# Minibinder replacements against L-carnitine dehydrogenase

The target is L-carnitine dehydrogenase from Alphaproteobacteria.

Target sequence: MSGPHRSSLLTVKPEWIDHNGHLNMAYYNVLFDNAADEFFAEFGIGLEYIQRTGFSTFSAEFHVCYLREIHEGNQVYVTSQLLDLDEKRFHFFQELHHADGWLSATGEGLGLHVDLAGPKVVPMPPETYDKIAAIYEDHRNLPRPARAGRRIGIKRK

Starting binder: SKEAEERVKQMAKEYVEKRGYKVLKVEPMMKSEIVVNKNGEKVKLYAFKVPLIAEKDGRTYFFLFKFLKAGDKEPKLINVLLAQLS

Predicted complex (target, then binder):
Amino acid sequence: MSGPHRSSLLTVKPEWIDHNGHLNMAYYNVLFDNAADEFFAEFGIGLEYIQRTGFSTFSAEFHVCYLREIHEGNQVYVTSQLLDLDEKRFHFFQELHHADGWLSATGEGLGLHVDLAGPKVVPMPPETYDKIAAIYEDHRNLPRPARAGRRIGIKRK
Amino acid sequence: SKEAEERVKQMAKEYVEKRGYKVLKVEPMMKSEIVVNKNGEKVKLYAFKVPLIAEKDGRTYFFLFKFLKAGDKEPKLINVLLAQLS
């Protein structure tokens, strides 16, 4: 068991930084999406797949918790873990970490497999499904992220 | 190219405007390319990620559009991420 997928180091671009030297909240989504591209490539869903099949993925939901600010010049990486899977959909949890290891933000998403010609949600081809299912078998044995399923609200003890 | 960049930017604006959003800002896009082998021929694929901030019903939203351009063909929308900011 190898743990969650870990992205390459991602560089925070200067144009994403606000006047205080902090990453603007909107651009956390770009970092998560870049890491998702790397993760989806592990089971064959990338640009070549899309061109070849006409199938892609769409985000149905994506929820971000902002925990500790990222500053200009920081490097980060993103971990990605599958929480659930069926033939058309994948539920995943991402953690954005500063290169020193500390947790900056979390992202929880629901992805849909889509035929672009519709557009319409469709099952993954068996070969593709088998690849992501193998990854899910590895990931389901990992600890469930403490913040998975978190709802907005005042947390009381 | 600059023509492709302007085209995908316009496609992103049209997408959100047709759905009742007001475009507040289109941020600088991210671009990449790869070469794939299709039936013995090499084809260049160009990907564009277009960040866009929009407003609807007093709320602010972030869109991330992804387009794929195969060689000289028209760019095709291949993914949209939507997140509410406020």

All structures and binding effects here, however plausible, are computed rather than measured.

## Variant 1: K66A/A70E/N79Q

The sequence containing K66A/A70E/N79Q is predicted to bind about as tightly as the starting binder, which remains the template. Alanine at strand position 66 gives up lysine's salt bridges to the target's Asp33 and Asp37. Meanwhile, the binder's Glu70 gains a hydrogen bond to target Gln51, and its Gln79 bonds to target Thr57, whose backbone Asn79 engages in the template. The gains may offset the losses, or those salt bridges may contribute little.

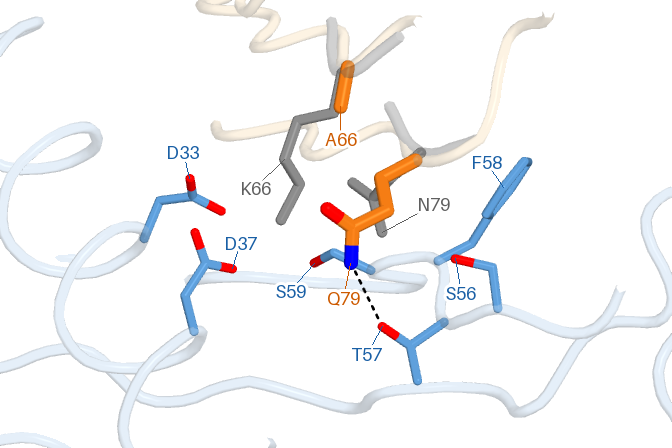
N79Q and K66A near target Asp33, Asp37 and Thr57, with old side chains gray, new ones orange and target residues blue. Only one of the repeated predictions is pictured each time, with dashes for its possible hydrogen bonds; the text counts only contacts that most of the models share.

## Variant 2: M29E

In the M29E variant, the predicted interaction with the target is weakened. Neither methionine nor glutamate makes a steady target contact from this strand position, so direct contacts don't explain the result. Elsewhere, the binder's Leu45 and Ala47 lose their packing against target Leu47, which may outweigh new contacts with target Thr57, Phe58 and Leu116.

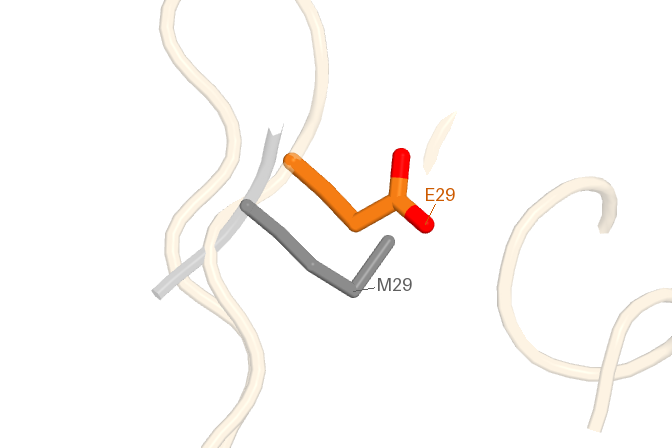
M29E, with no target residue close enough to be drawn.

## Variant 3: E27V/A70V/L77F

For E27V/A70V/L77F, the computation gives much weaker binding and no reliable placement on the target. In the template, loop residue Glu27 rests against target Tyr27 and hydrogen bonds to it, a bond that valine's side chain cannot make. The binder's Ala70 and Leu77 only graze target Gln51 and Leu116, respectively. Losing the polar anchor could matter, but so could the added bulk at 70 and 77.

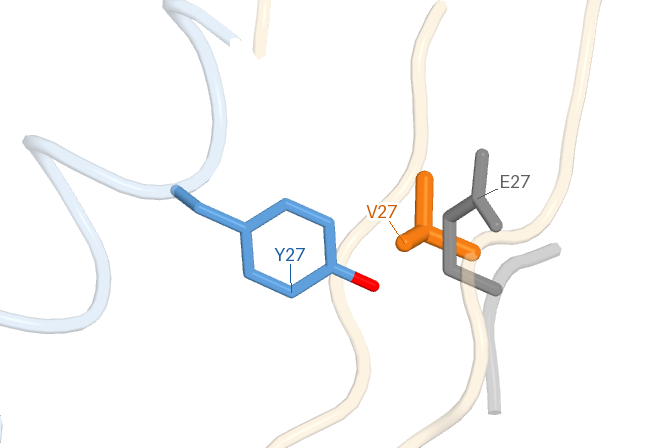
E27V beside the target's Tyr27.

## Variant 4: V36F/L45F/L81I

For the binder carrying V36F/L45F/L81I, predicted association is strongly disfavored relative to the template, and no dependable bound arrangement emerges. All three strand positions touch the target in the template: Val36 at Glu48, Leu45 at Leu47 and Gln51, and Leu81 at Asn29. Two aromatic rings may crowd the target's helix around Leu47, though the altered branching at 81 could also be responsible.

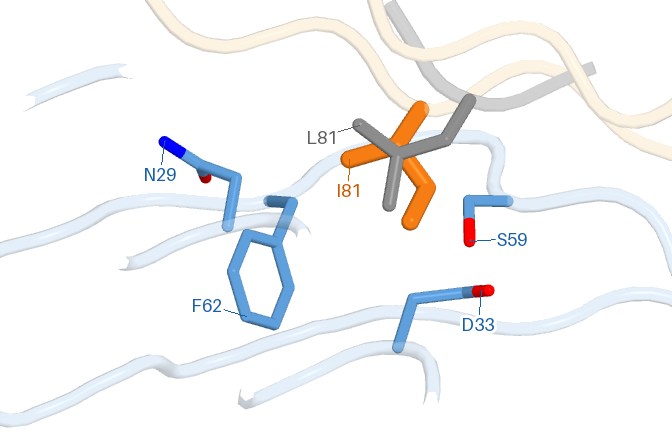
L81I with the target's Asn29, Asp33, Ser59 and Phe62.

## Variant 5: E27T/M29E/V36K

The predicted change in binding for E27T/M29E/V36K is an increase, and this becomes the template. The binder shifts on the target. Its Thr27 keeps the hydrogen bond to target Tyr27 and now sits against target Glu15. Its Glu29, replacing a methionine with no steady partner, forms a salt bridge with target Lys13, lies against Trp16 and hydrogen bonds to Asn34. Binder Lys25 also reaches the backbone of target Glu15, while Lys36 largely gives up valine's contact with target Glu48.

M29E alone is unfavorable in variant 2, so its value appears to depend on the accompanying replacements and the new pose. Swapping Glu27 for a small, neutral threonine may let the binder approach the acidic Glu15, although nothing isolates that effect.

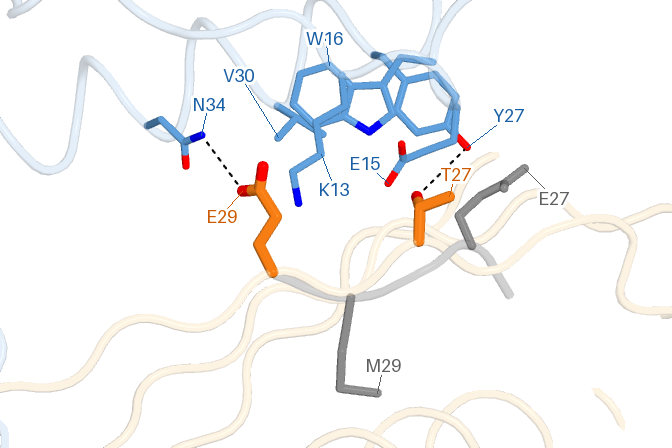
E27T and M29E among target Lys13, Glu15, Trp16, Tyr27 and Asn34.

## Variant 6: P51S/F62E

The sequence containing P51S/F62E is predicted to bind far more loosely than the template. The binder's Pro51 nestles against target Tyr27 and Val30, whereas serine only skims Ala26 and Val30. Glu62 retains phenylalanine's contact with target Ala26 and adds a hydrogen bond to Asn29, but it places a charge beside a largely nonpolar patch. Both replacements make this part of the sheet more polar, probably at a cost the new bond cannot repay. Binder Lys25 and Thr27 also lose hold of target Glu15.

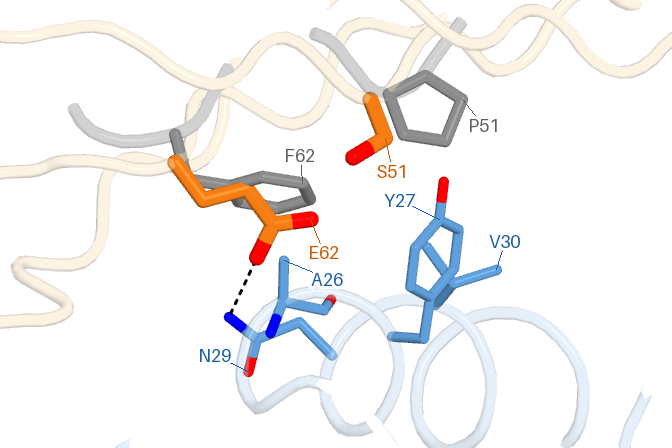
F62E and P51S facing target Ala26, Tyr27, Asn29 and Val30.

## Variant 7: F62M/K66R

In the F62M/K66R variant, the modelled interaction is weakened. Binder Met62 still touches target Ala26, and Arg66 extends lysine's pairing with target Asp33 to Asp37 as well. The contacts therefore give no clear reason for the decline. A flexible methionine may cover the surface less well than a rigid ring, but arginine could equally be the liability.

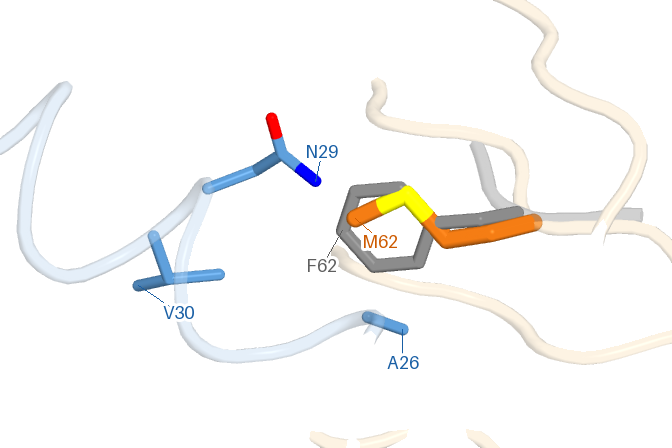
F62M near target Ala26, Asn29 and Val30.

## Variant 8: E33L

The computed result for E33L is weaker binding. At this strand position, glutamate and leucine both lie against target Leu47, so the more hydrophobic residue finds no new partner. Elsewhere, binder Glu29 loses its packing with target Trp16, Lys25 with Glu15, and Val35 with Gln51. The branched side chain may nudge the binder away from these contacts.

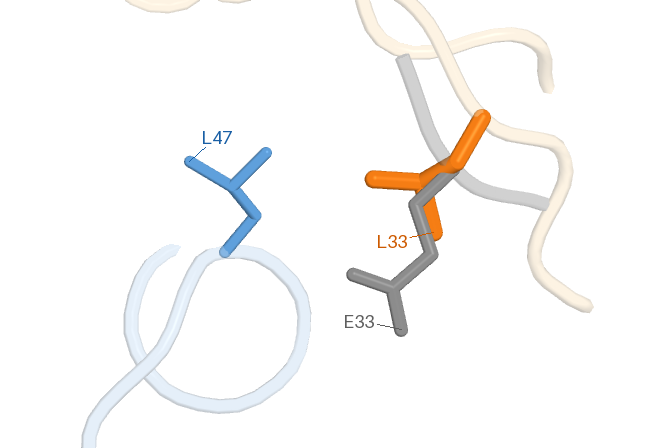
E33L next to the target's Leu47.

## Variant 9: T27L/E29M/K76R

For the binder carrying T27L/E29M/K76R, predicted association is much less favorable than for the template. Binder Leu27 touches target Tyr27 but cannot supply threonine's hydrogen bond, and Met29 loses glutamate's links to target Lys13, Trp16 and Asn34. The pose shifts, and binder Lys25 leaves target Glu15. Arg76 newly reaches target Leu116, but the set as a whole suggests that the polar pair at 27 and 29 holds this edge in place.

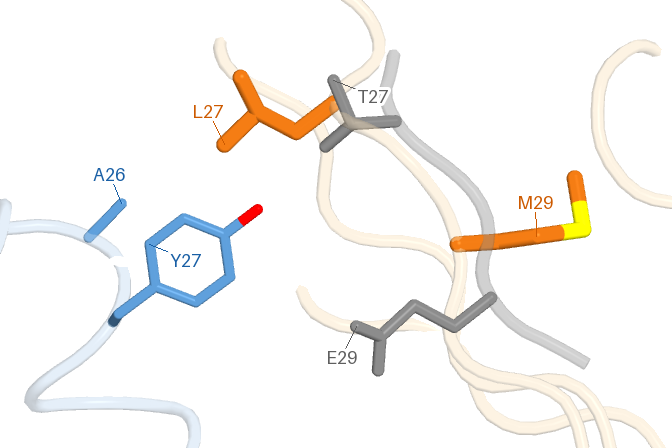
T27L and E29M near target Ala26 and Tyr27, with the old binder laid onto the new pose.

## Variant 10: L45M

Predicted binding goes up with L45M, and the replacement joins the template. Methionine at this strand position meets the same target residues as leucine, Leu47 and Gln51, while binder Ala47 slips away from target Leu47. No new contact explains the gain. An unbranched, flexible chain may simply follow the helix surface better.

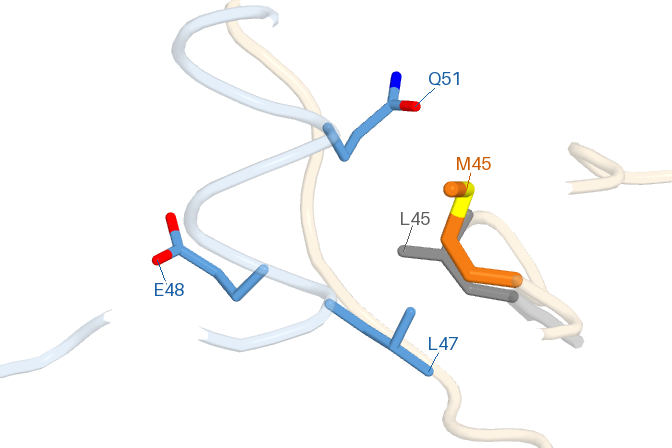
L45M with target Leu47, Glu48 and Gln51.

## Variant 11: V35I/A47V/A70F

The sequence containing V35I/A47V/A70F is expected to bind much more loosely. Each replacement enlarges a strand residue facing the same target helix. Val47 now presses on target Leu47 and Phe70 on Gln51, where the alanines make only glancing contact. However, Ile35 keeps Gln51 alone, losing valine's contacts with target Leu47 and Glu48. Farther away, binder Glu29 parts from target Lys13 and Trp16, suggesting that the combined bulk disturbs the fit across the sheet.

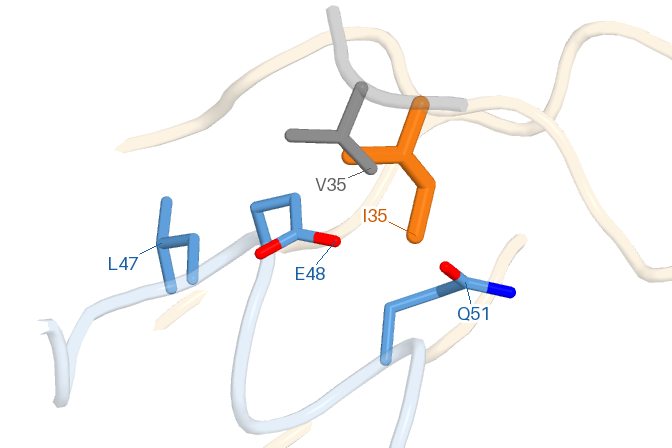
V35I beside target Leu47, Glu48 and Gln51.

## Variant 12: E33A/L68I

In the E33A/L68I variant, the predicted interaction is roughly preserved, and the template stays as it is. Binder Ala33 retains little of glutamate's contact with target Leu47, while Ile68 settles against target Ile50, which leucine only brushes. The effects may cancel, or both may be small. Either way, Glu33 appears dispensable in this combination, even though leucine there is unfavorable.

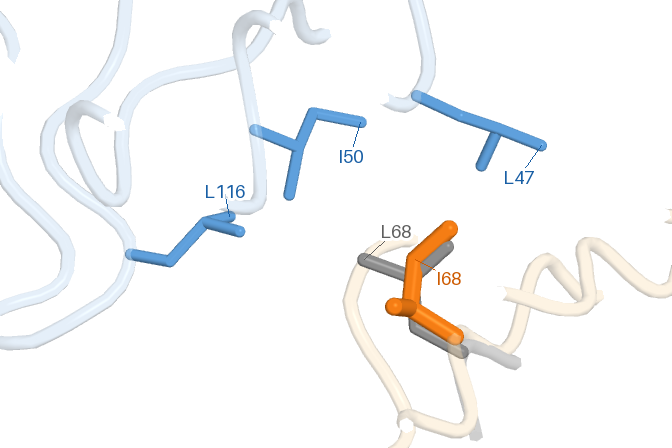
L68I near target Leu47, Ile50 and Leu116.

## Variant 13: I34K/A83M

The computation gives tighter binding for I34K/A83M, and both replacements enter the template. On the binder's last strand, Ala83 has no steady partner, whereas methionine is long enough to reach target Ala26, adding nonpolar cover alongside binder Phe62 and Leu85. Neither isoleucine nor lysine at 34 holds a target contact. Met83 offers the more visible explanation, but an indirect contribution from Lys34 cannot be excluded.

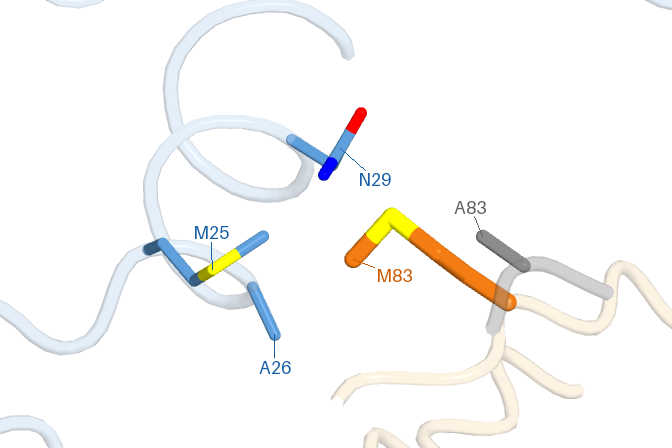
A83M with target Met25, Ala26 and Asn29.

## Variant 14: E29M/K36L/P51G

For the binder carrying E29M/K36L/P51G, predicted association is heavily disfavored, with no trustworthy pose. Methionine cannot reproduce Glu29's polar bonds to target Lys13 and Asn34. Glycine removes the Pro51 ring that contacts target Tyr27 and Val30, and may loosen the strand. Binder Lys36 only skirts target Gln51, so its replacement is a less obvious suspect, though the three effects cannot be separated.

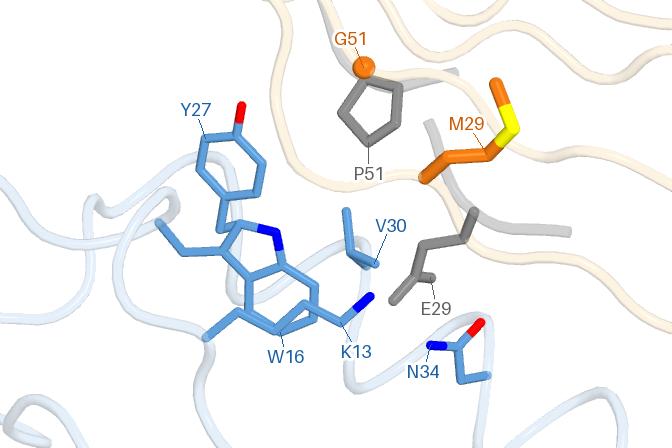
E29M and P51G near target Lys13, Trp16, Tyr27, Val30 and Asn34, with the variant laid onto the earlier design's pose.

## Variant 15: L85P

The predicted change in binding for L85P is a decrease. Leu85, near the binder's C terminus, rests on target Ala26, while proline makes no steady contact. Binder Met83 also loses Ala26, and Lys25 and Thr27 lose their packing with target Glu15. Proline lacks a backbone NH and may distort the strand's end, which new contacts from binder Ile53 and Phe62 apparently cannot make up for.

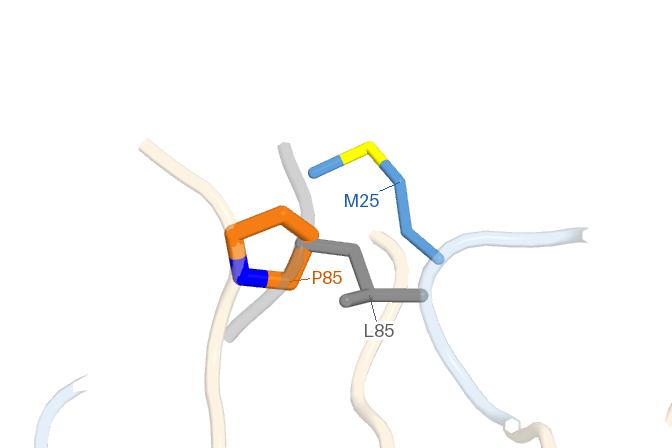
L85P near target Met25, with the old binder laid onto the new pose.

## The final design and what the target favors

The best design is variant 13, which carries E27T/M29E/I34K/V36K/L45M/A83M. It has a confidently modelled interface and is predicted to bind far better than the starting binder.

Final binder: SKEAEERVKQMAKEYVEKRGYKVLKVTPEMKSEKVKNKNGEKVKMYAFKVPLIAEKDGRTYFFLFKFLKAGDKEPKLINVLLMQLS

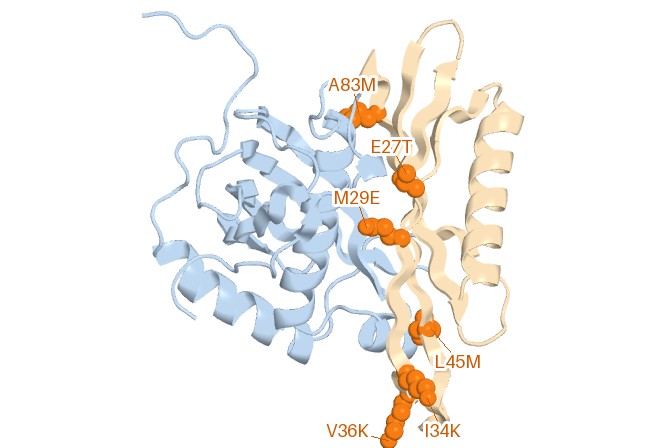
The final complex, with the target pale blue, the binder pale orange and side chains that differ from the start as orange spheres.

At one edge, the predictions favor polar binder residues: Lys25 against target Glu15, a small hydrogen bonding residue such as Thr27 at target Tyr27, and an acidic Glu29 between target Lys13, Trp16 and Asn34. Glu29 appears useful only in a pose that lets it reach those partners.

Over target Ala26, Tyr27 and Val30, they favor nonpolar cover from binder Pro51, Ile53, Phe62, Met83 and Leu85. Target Asp33 and Asp37 are met by binder Lys31, Lys49 and Lys66, although the set containing K66R shows no predicted benefit from extra charge pairing. Along target Leu47 and Gln51, the preferred fit combines flexible Met45 with compact Val35 and Ala47.

The predictions argue against leucine at binder position 33 and proline at 85. With less certainty, because these replacements come in groups, they also disfavor hydrophobic residues at 27 and 29 in the final pose, replacing Pro51 or Phe62, and piling bulk against the target's Leu47 helix.